Q: The target is a carboxypeptidase regulatory-like domain-containing protein from Bacteroidota.

Target sequence: MKFARFTSFLMIFASAILFSSCEKEGVGGKNTLNIFVNHHNQAIPHAVVYIKYGQKEFPGEESNNYDQNITCDSNGEAKIENLRKGHYYLYSRGYDESIEMAVTGGVPVEIRQKSGEKSVNLPVTEEH

Starting minibinder: MKIRKEDLTPEELEEFEKFLRRTYEFIKKINGNFDLTYEEFKEKHGSHSYEMFERFLERKKREQ

Backbone model:
Amino acid sequence: MKFARFTSFLMIFASAILFSSCEKEGVGGKNTLNIFVNHHNQAIPHAVVYIKYGQKEFPGEESNNYDQNITCDSNGEAKIENLRKGHYYLYSRGYDESIEMAVTGGVPVEIRQKSGEKSVNLPVTEEH
Amino acid sequence: MKIRKEDLTPEELEEFEKFLRRTYEFIKKINGNFDLTYEEFKEKHGSHSYEMFERFLERKKREQ
Repeated sequence: MKFARFTSFLMIFASAILFSSCEKEGVGGKNTLNIFVNHHNQAIPHAVVYIKYGQKEFPGEESNNYDQNITCDSNGEAKIENLRKGHYYLYSRGYDESIEMAVTGGVPVEIRQKSGEKSVNLPVTEEH
Repeated sequence: MKIRKEDLTPEELEEFEKFLRRTYEFIKKINGNFDLTYEEFKEKHGSHSYEMFERFLERKKREQ
């Protein structure tokens, strides 16, 4: 009886190891996200964009919740390269100069193809 | 009505420079990876900031 229990336990572990070899969201793919951070289509230059791999819902406001970040250019645009297909969450923080206020926003993104480019509109609004 | 930068009074130009400095300092606080100097920022961002300053002035005028 003890050998049968240990044998079944080892087979469960071996099966779990084999299944863990599936590709996951993150760096190592051939997809690019082209991101536009805006407040009512007004660009938010130099905004920071955070990305969480394999996440469909807002993971929180703290930078430690995210896998990487990037800075938007003077046009409010940023590019995140080399992504595998799957689910991501993007969060941005910026400054709307015309109202002199911090702005934030977030969107879920799904990459369905193995390679290509995807445009992402990332609207932000005044912090509360 | 759009106000051109060359039509600003000396006082309005001073207010724009203060506006641009505030913008620069706030972006640095928000974005820890932002590494431009103020002069680099003015060169690359100044026209966007001027458009935003125009909107700021229009908003202030409506609030009076």

All structures and effects on binding here are a prediction model's presumably reasonable guesses, not measurements.

The first candidate is F19→K. In the binder's first helix, F19 rests against target E97 and E100. What happens with lysine?

A: Computed binding goes down, so the starting design remains the baseline. K19 forms a salt bridge with target E100 but leaves E97, and binder I30 and F56 lose contact with target Y95 and E100, respectively. The charge pair apparently cannot make up for the lost packing.

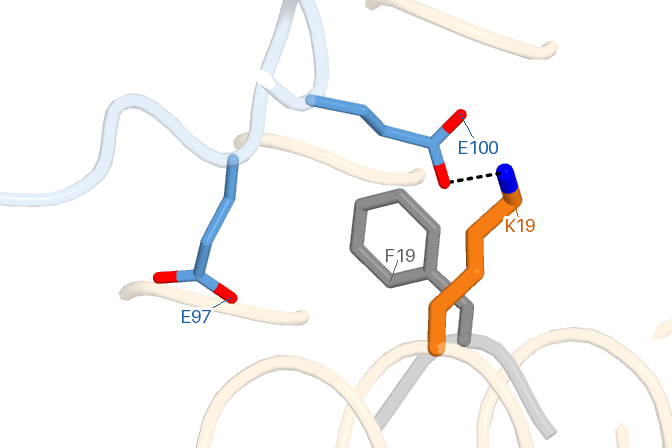
Binder F19→K beside target E97 and E100, with the old side chain gray, the new one orange and target residues blue. Here and below, any dashes link polar atoms that lie close in one sampled model; the text follows the consensus of the predictions, so the two can differ.

Q: What about F41→N? This phenylalanine in the binder's second helix only grazes target H46.

A: Predicted affinity is far lower, and F41 stays. No reliable bound arrangement emerges. Such a light contact hardly explains the drop, though the ring may also support the binder's own fold.

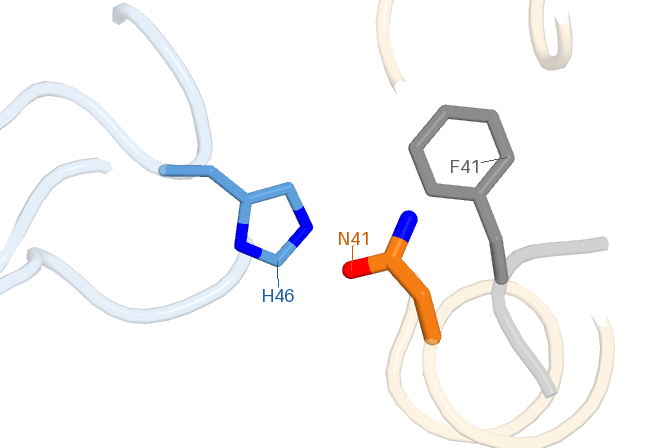
Binder F41→N near target H46.

Q: How do F26→D and H45→F fare together? Binder F26 lies against target Y95 and A102, while binder H45 touches target P45 and hydrogen-bonds to H46 and E97.

A: The pair is computed to be highly unfavorable and is dropped. The binder's placement becomes uncertain. Putting a charge into an aromatic contact could be costly, as could removing histidine's hydrogen bonds, but the effects cannot be separated.

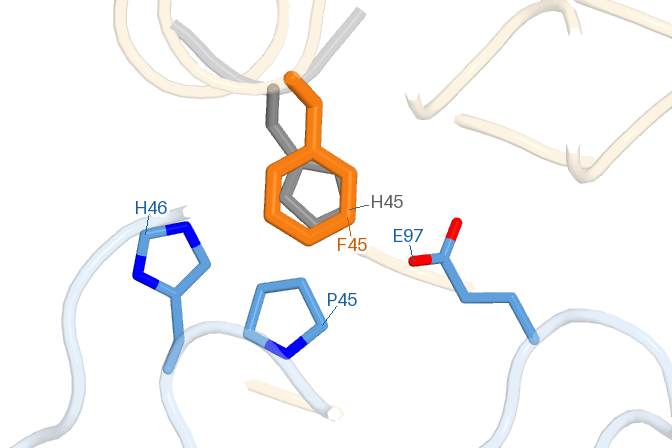
Binder H45→F, laid onto the earlier design's pose, with target P45, H46 and E97.

Q: Binder T23, in the first helix, sits against target Y95 and E97. What does T23→A do?

A: This candidate is expected to be a stronger binder and becomes the baseline. Alanine keeps both neighbors, although binder I30 loses contact with target Y95. The space is probably tight, suiting a methyl group better than a branched side chain.

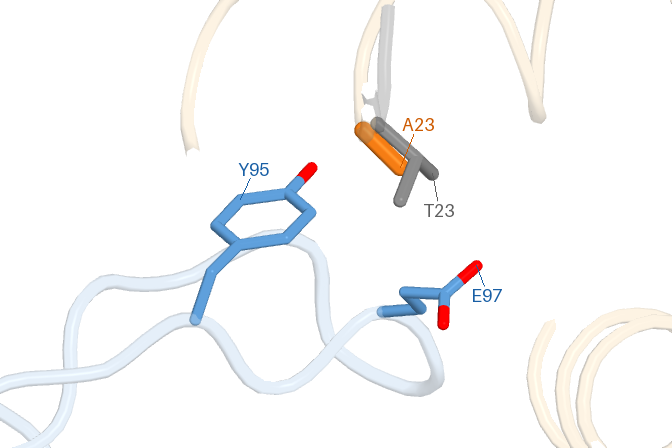
Binder T23→A with target Y95 and E97.

Q: Binder F19 now leans on target E97. What comes of F19→R?

A: Predicted affinity is about the same, so F19 is retained. Arginine hydrogen-bonds to the backbone of target E97 and forms a salt bridge with E100. Contacts lost at binder I27, H48 and R55 may offset those gains.

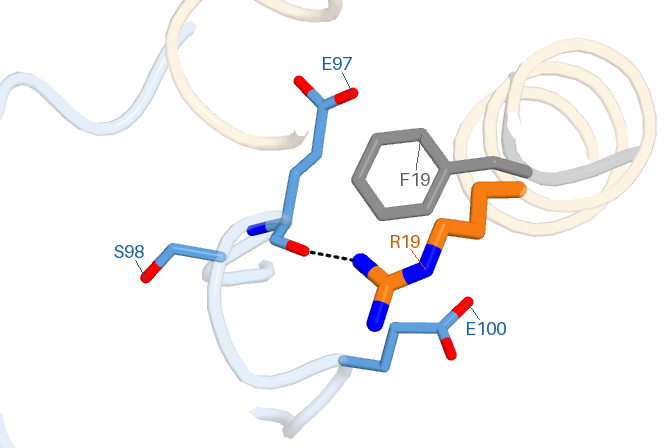
Binder F19→R with target E97, S98 and E100.

Q: Suppose F19→Y, I30→R and R59→I come together. Binder F19 meets target E97, I30 in the first helix meets target R93 and G94, and R59 in the second meets target I99.

A: Computed binding goes down sharply, and the baseline stands. Y19 keeps target E97 and bonds to its backbone, while I59 shifts to target S98. R30 gains a salt bridge with target E127 and bonds to the backbone of G94 and V103, but sits close to the target's positive R93. Repulsion there is one plausible cause, though no mutation is isolated.

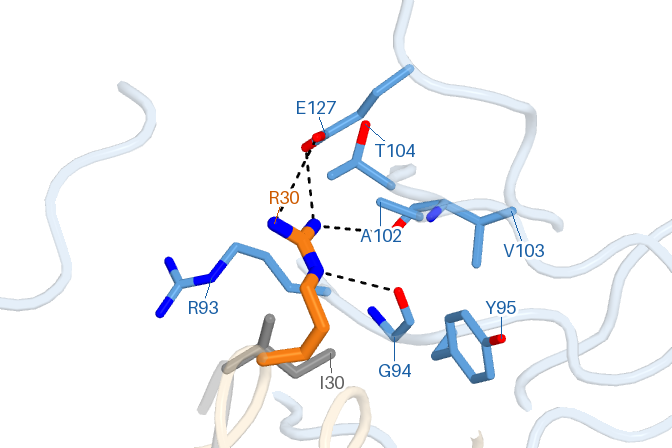
Binder I30→R among target R93, G94, A102, V103 and E127.

Q: And S49→H with R55→K, both in the second helix? Binder S49 has no consistent target contact in this baseline, while R55 hydrogen-bonds to target Q42 and touches S98.

A: Predicted affinity is much higher, and both mutations enter the baseline. H49 hydrogen-bonds to target E97, as binder H48 gives up its bond to that residue. K55 keeps arginine's partners. Histidine may reach the glutamate better than serine does, but either mutation could contribute.

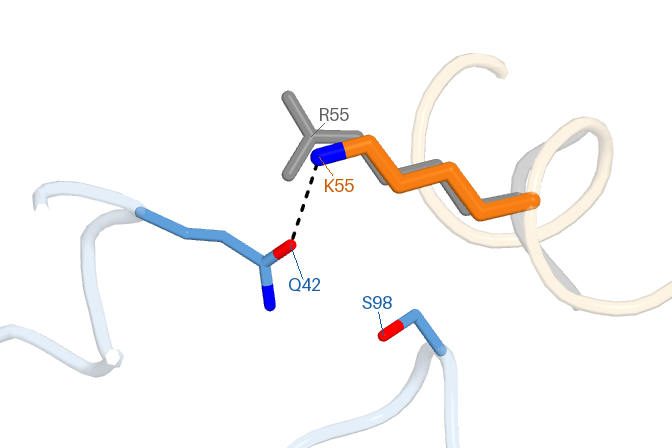
Binder R55→K with target Q42 and S98.

Q: Binder I30 lies against target R93 and G94. What about I30→M?

A: Computed binding is essentially unchanged, and the mutation is not adopted. Methionine covers the same residues, suggesting that this spot accepts nonpolar side chains of different shapes.

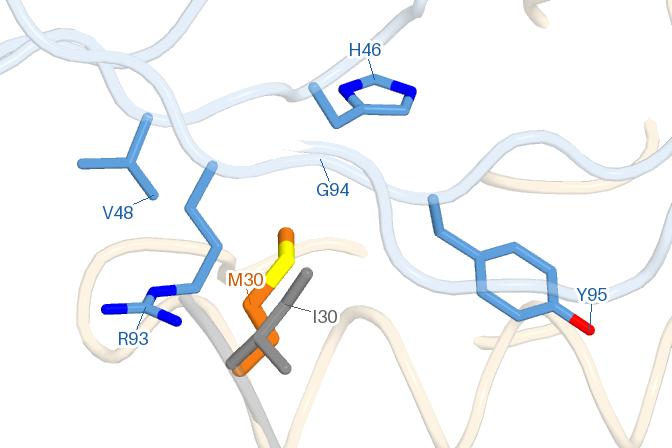
Binder I30→M with target H46, V48, R93, G94 and Y95.

Q: What happens with F26→E, F34→M and F41→Y? Binder F26 contacts target Y95 and A102, while F34, in the binder's loop, and F41 both rest on target H46.

A: Predicted affinity holds about level, leaving the baseline as it is. E26 keeps target Y95 but loses A102. M34 and Y41 stay on target H46, and the tyrosine adds a hydrogen bond to target E97. Binder I30 and L36 also gain packing, so gains and losses may cancel.

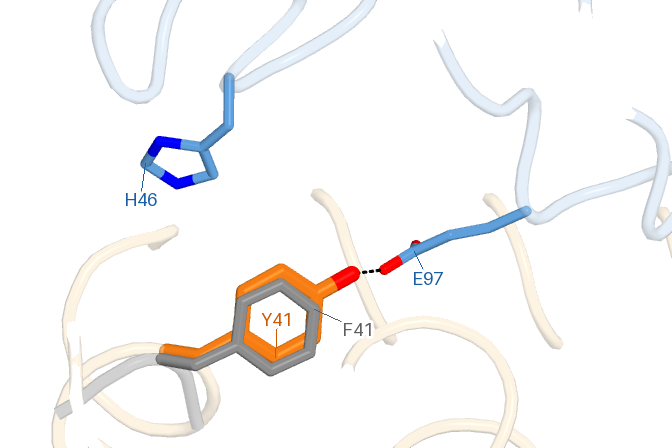
Binder F41→Y with target H46 and E97.

Q: Consider A23→T, F34→L and M52→D. Binder A23 touches target Y95 and E97, F34 touches target H46, and M52, in the second helix, lies across target Q42, E97 and S98.

A: This is expected to be a far weaker binder and is set aside. It has no dependable placement on the target. Threonine undoes an earlier gain, and aspartate may be repelled by target E97, but each mutation's share is unknown.

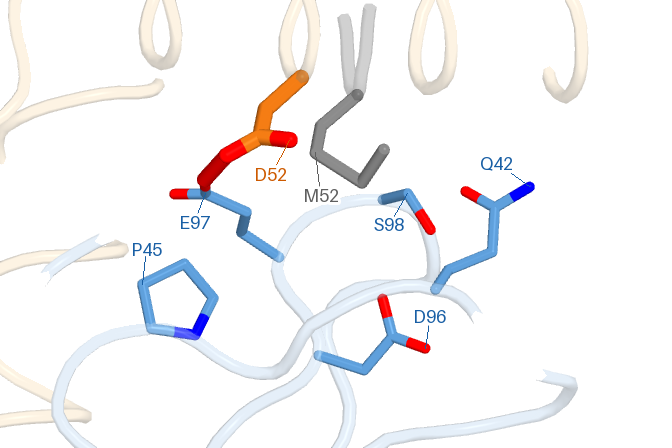
Binder M52→D with target Q42, P45, D96, E97 and S98.

Q: How does F34→Y fare alone, where the binder's loop meets target H46?

A: It is computed to be unfavorable, so F34 stays. Tyrosine still contacts target H46, but binder I27 loses target Y95 and binder H45 loses target P45. Accommodating the hydroxyl may nudge both helices.

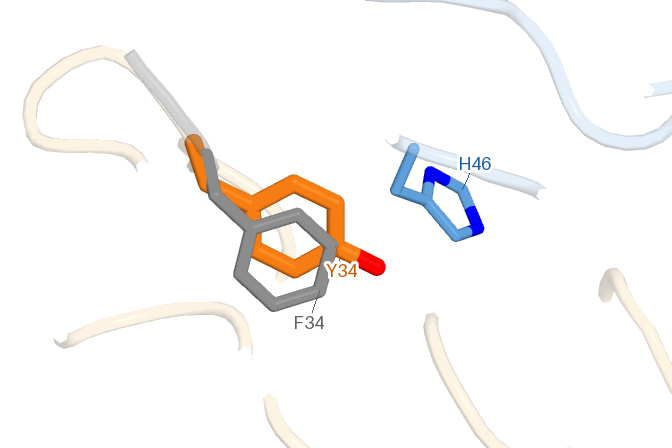
Binder F34→Y beside target H46.

Q: What about F19→L with E54→D? Binder F19 currently touches target E97 and E100, while E54, in the second helix, has no regular partner on the target.

A: Computed binding goes down, and neither is kept. L19 reaches only target E100, and D54 remains uninvolved. As with lysine at 19, losing target E97 may matter, although aspartate could also destabilize the second helix.

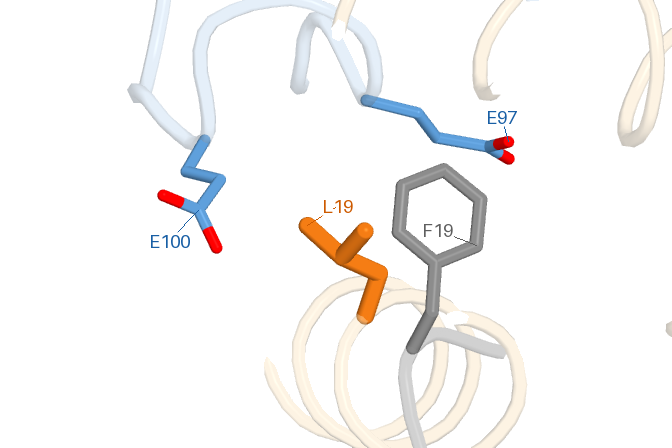
Binder F19→L with target E97 and E100.

Q: Another candidate combines F19→L, F41→Q and M52→K. The old residues contact target E97 and E100, target H46, and target Q42, E97 and S98, respectively. What results?

A: Predicted affinity is much lower, and the baseline holds. L19 again lacks target E97, Q41 retains target H46, and K52 forms a salt bridge with target D96 and a bond to the backbone of A43. Packing shifts along the first helix, and binder N31 loses its bond to the backbone of target H46. The new polar contacts seem not to compensate for replacing these hydrophobic residues.

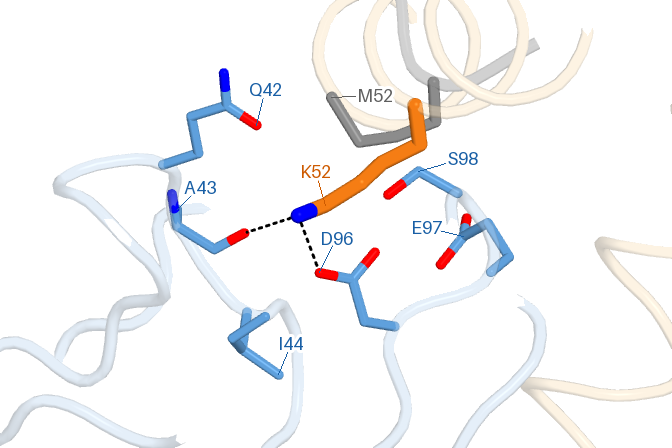
Binder M52→K with target Q42, A43, D96, E97 and S98.

Q: How about I3→M, I30→M and H45→D? Binder I3, near the chain's start, makes no lasting target contact, and I30 meets target R93 and G94. Binder H45 touches target P45 and S74 and hydrogen-bonds to H46.

A: Computed binding goes up, and all three join the baseline. D45 hydrogen-bonds to both target H46 and S74, M30 keeps isoleucine's partners, and M3 stays out of the interface. Since I30→M alone is neutral, a carboxylate accepting hydrogen bonds at 45 is the likeliest explanation, though it is not isolated.

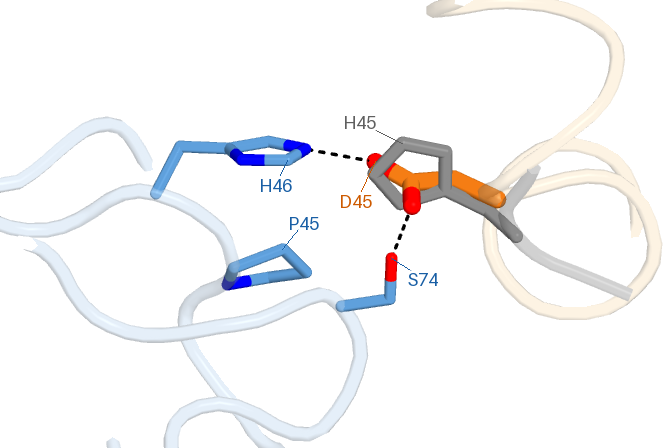
Binder H45→D with target P45, H46 and S74.

Q: What follows from F34→H, F56→K and R59→W? Binder F34 rests on target H46, and F56, in the second helix, on target S98 and E100. Binder R59 touches target I99 and bonds to the backbone of S98.

A: The set is computed to be strongly unfavorable and is discarded. H34 and W59 make no persistent target contact, and K56 keeps only target E100. Binder N31 lets go of target V48 and T71, and N33 of target N69. The interface appears to loosen at both the loop and the helix end.

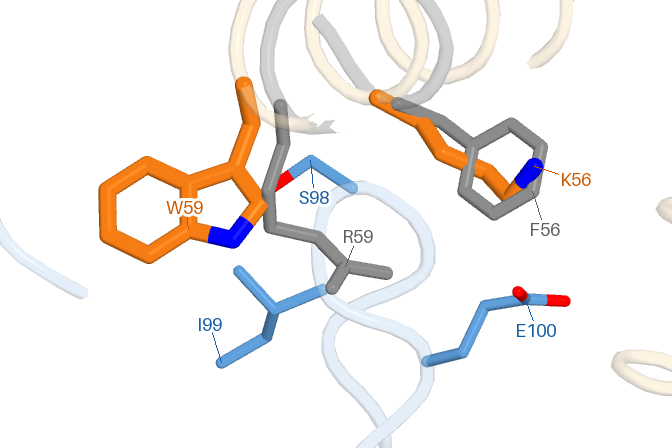
Binder F56→K and R59→W with target S98, I99 and E100.

Q: And L20→Q, K55→Q and R59→Q? Binder L20, in the first helix, just brushes target E97. K55 bonds to target Q42 and touches S98, while R59 engages target S98 and I99.

A: A much weaker binder is expected, so none carries forward. Q20 leaves the target, Q55 keeps only its packing with target S98, and Q59 scarcely reaches target I99. The lost hydrogen bonds may be responsible, or less positive charge near an acidic loop, or poorer internal packing without leucine.

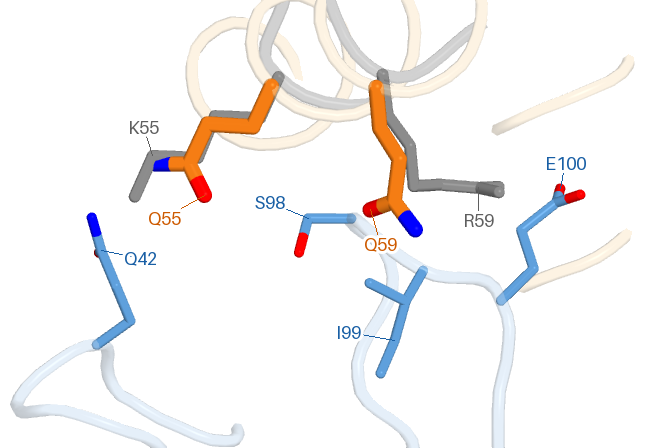
Binder K55→Q and R59→Q with target Q42, S98, I99 and E100.

Q: Binder A23 sits against target Y95 and E97. What does A23→V do?

A: Predicted affinity is far lower, and alanine stays. Valine has the same partners, so the contacts alone do not explain it. Both valine and threonine branch close to the backbone, which may crowd this spot and suits a helix less well.

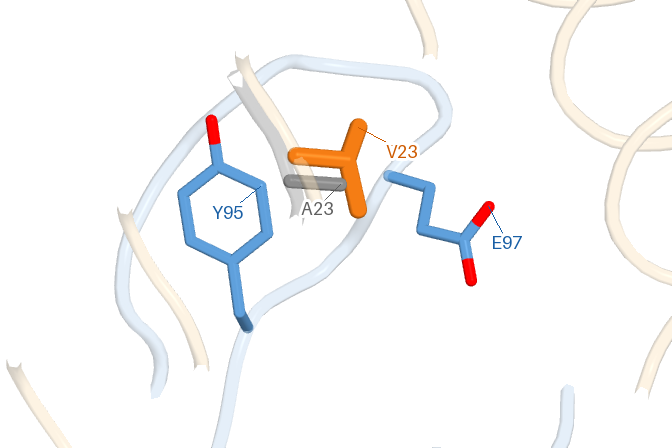
Binder A23→V with target Y95 and E97.

Q: What about R22→A, L36→I and H49→Y? Binder R22, in the first helix, forms a salt bridge with target E100, loop residue L36 skims target H46, and H49 hydrogen-bonds to target E97.

A: Computed binding goes down steeply, and the baseline is unchanged. The complex is too uncertain for new contacts to be read. Disturbing the partners of both target glutamates is a plausible cause.

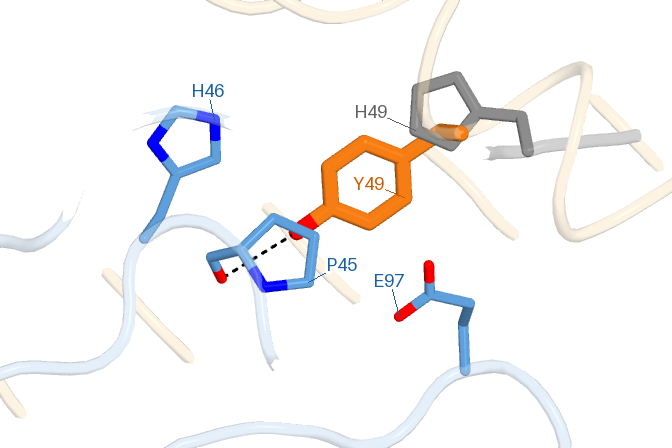
Binder H49→Y with target P45, H46 and E97.

Q: How do N33→T, M52→K and K55→D fare? Binder loop residue N33 hydrogen-bonds to target N69, M52 spans target Q42, E97 and S98, and K55 bonds to target Q42 and touches S98.

A: This candidate is expected to be a weaker binder and is not kept. T33 bonds to target T71 instead, K52 takes over the bond to target Q42, and D55 hardly reaches target S98. A short, negative side chain probably suits this acidic neighborhood poorly, though the other mutations may contribute.

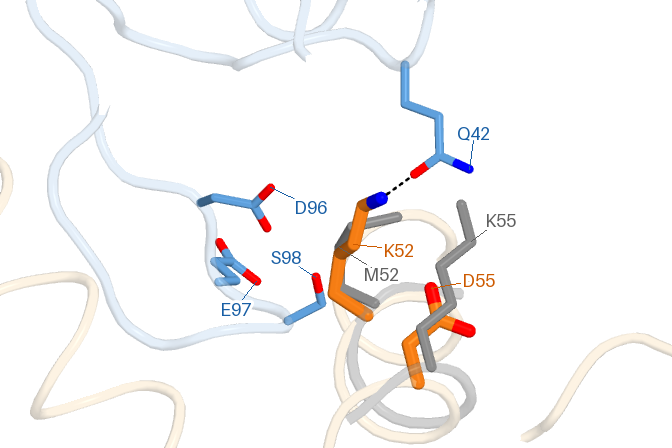
Binder M52→K and K55→D with target Q42, D96, E97 and S98.

Q: Which design comes out best overall?

A: The one carrying I3→M, T23→A, I30→M, H45→D, S49→H and R55→K. Its predicted affinity is far higher than the starting design's, and its interface is modelled with confidence.

Final sequence: MKMRKEDLTPEELEEFEKFLRRAYEFIKKMNGNFDLTYEEFKEKDGSHHYEMFEKFLERKKREQ

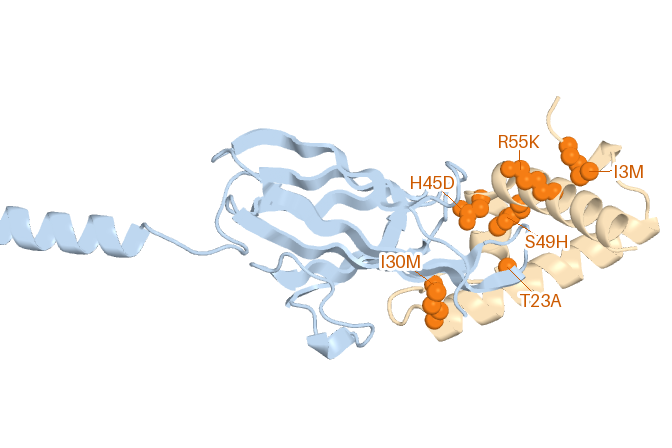
The whole final complex, with the target pale blue, the binder pale orange and side chains that differ from the start as orange spheres.

Q: What does this target want from a binder?

A: The predictions favor close packing along target R93 to A102, supported by polar contacts. On the binder's first helix, that means a small alanine at 23, isoleucine or methionine at 30, and phenylalanine or arginine at 19 to reach target E97 and E100. Around target H46, they favor phenylalanines at binder 34 and 41, with binder N31 and N33 hydrogen-bonding to the target's strands.

Evidence from combined mutations is less direct, but points to aspartate at binder 45 for target H46 and S74, histidine at 49 for target E97, and arginine at 22 for target E100. It also supports hydrophobic residues at binder 52 and 56, and long, positive hydrogen-bond donors at 55 and 59.

The predictions disfavor threonine or valine at binder 23, lysine at 19, tyrosine at 34 and asparagine at 41, and possibly a positive charge beside target R93. No candidate that trades a hydrophobic side chain for a new salt bridge improves computed binding.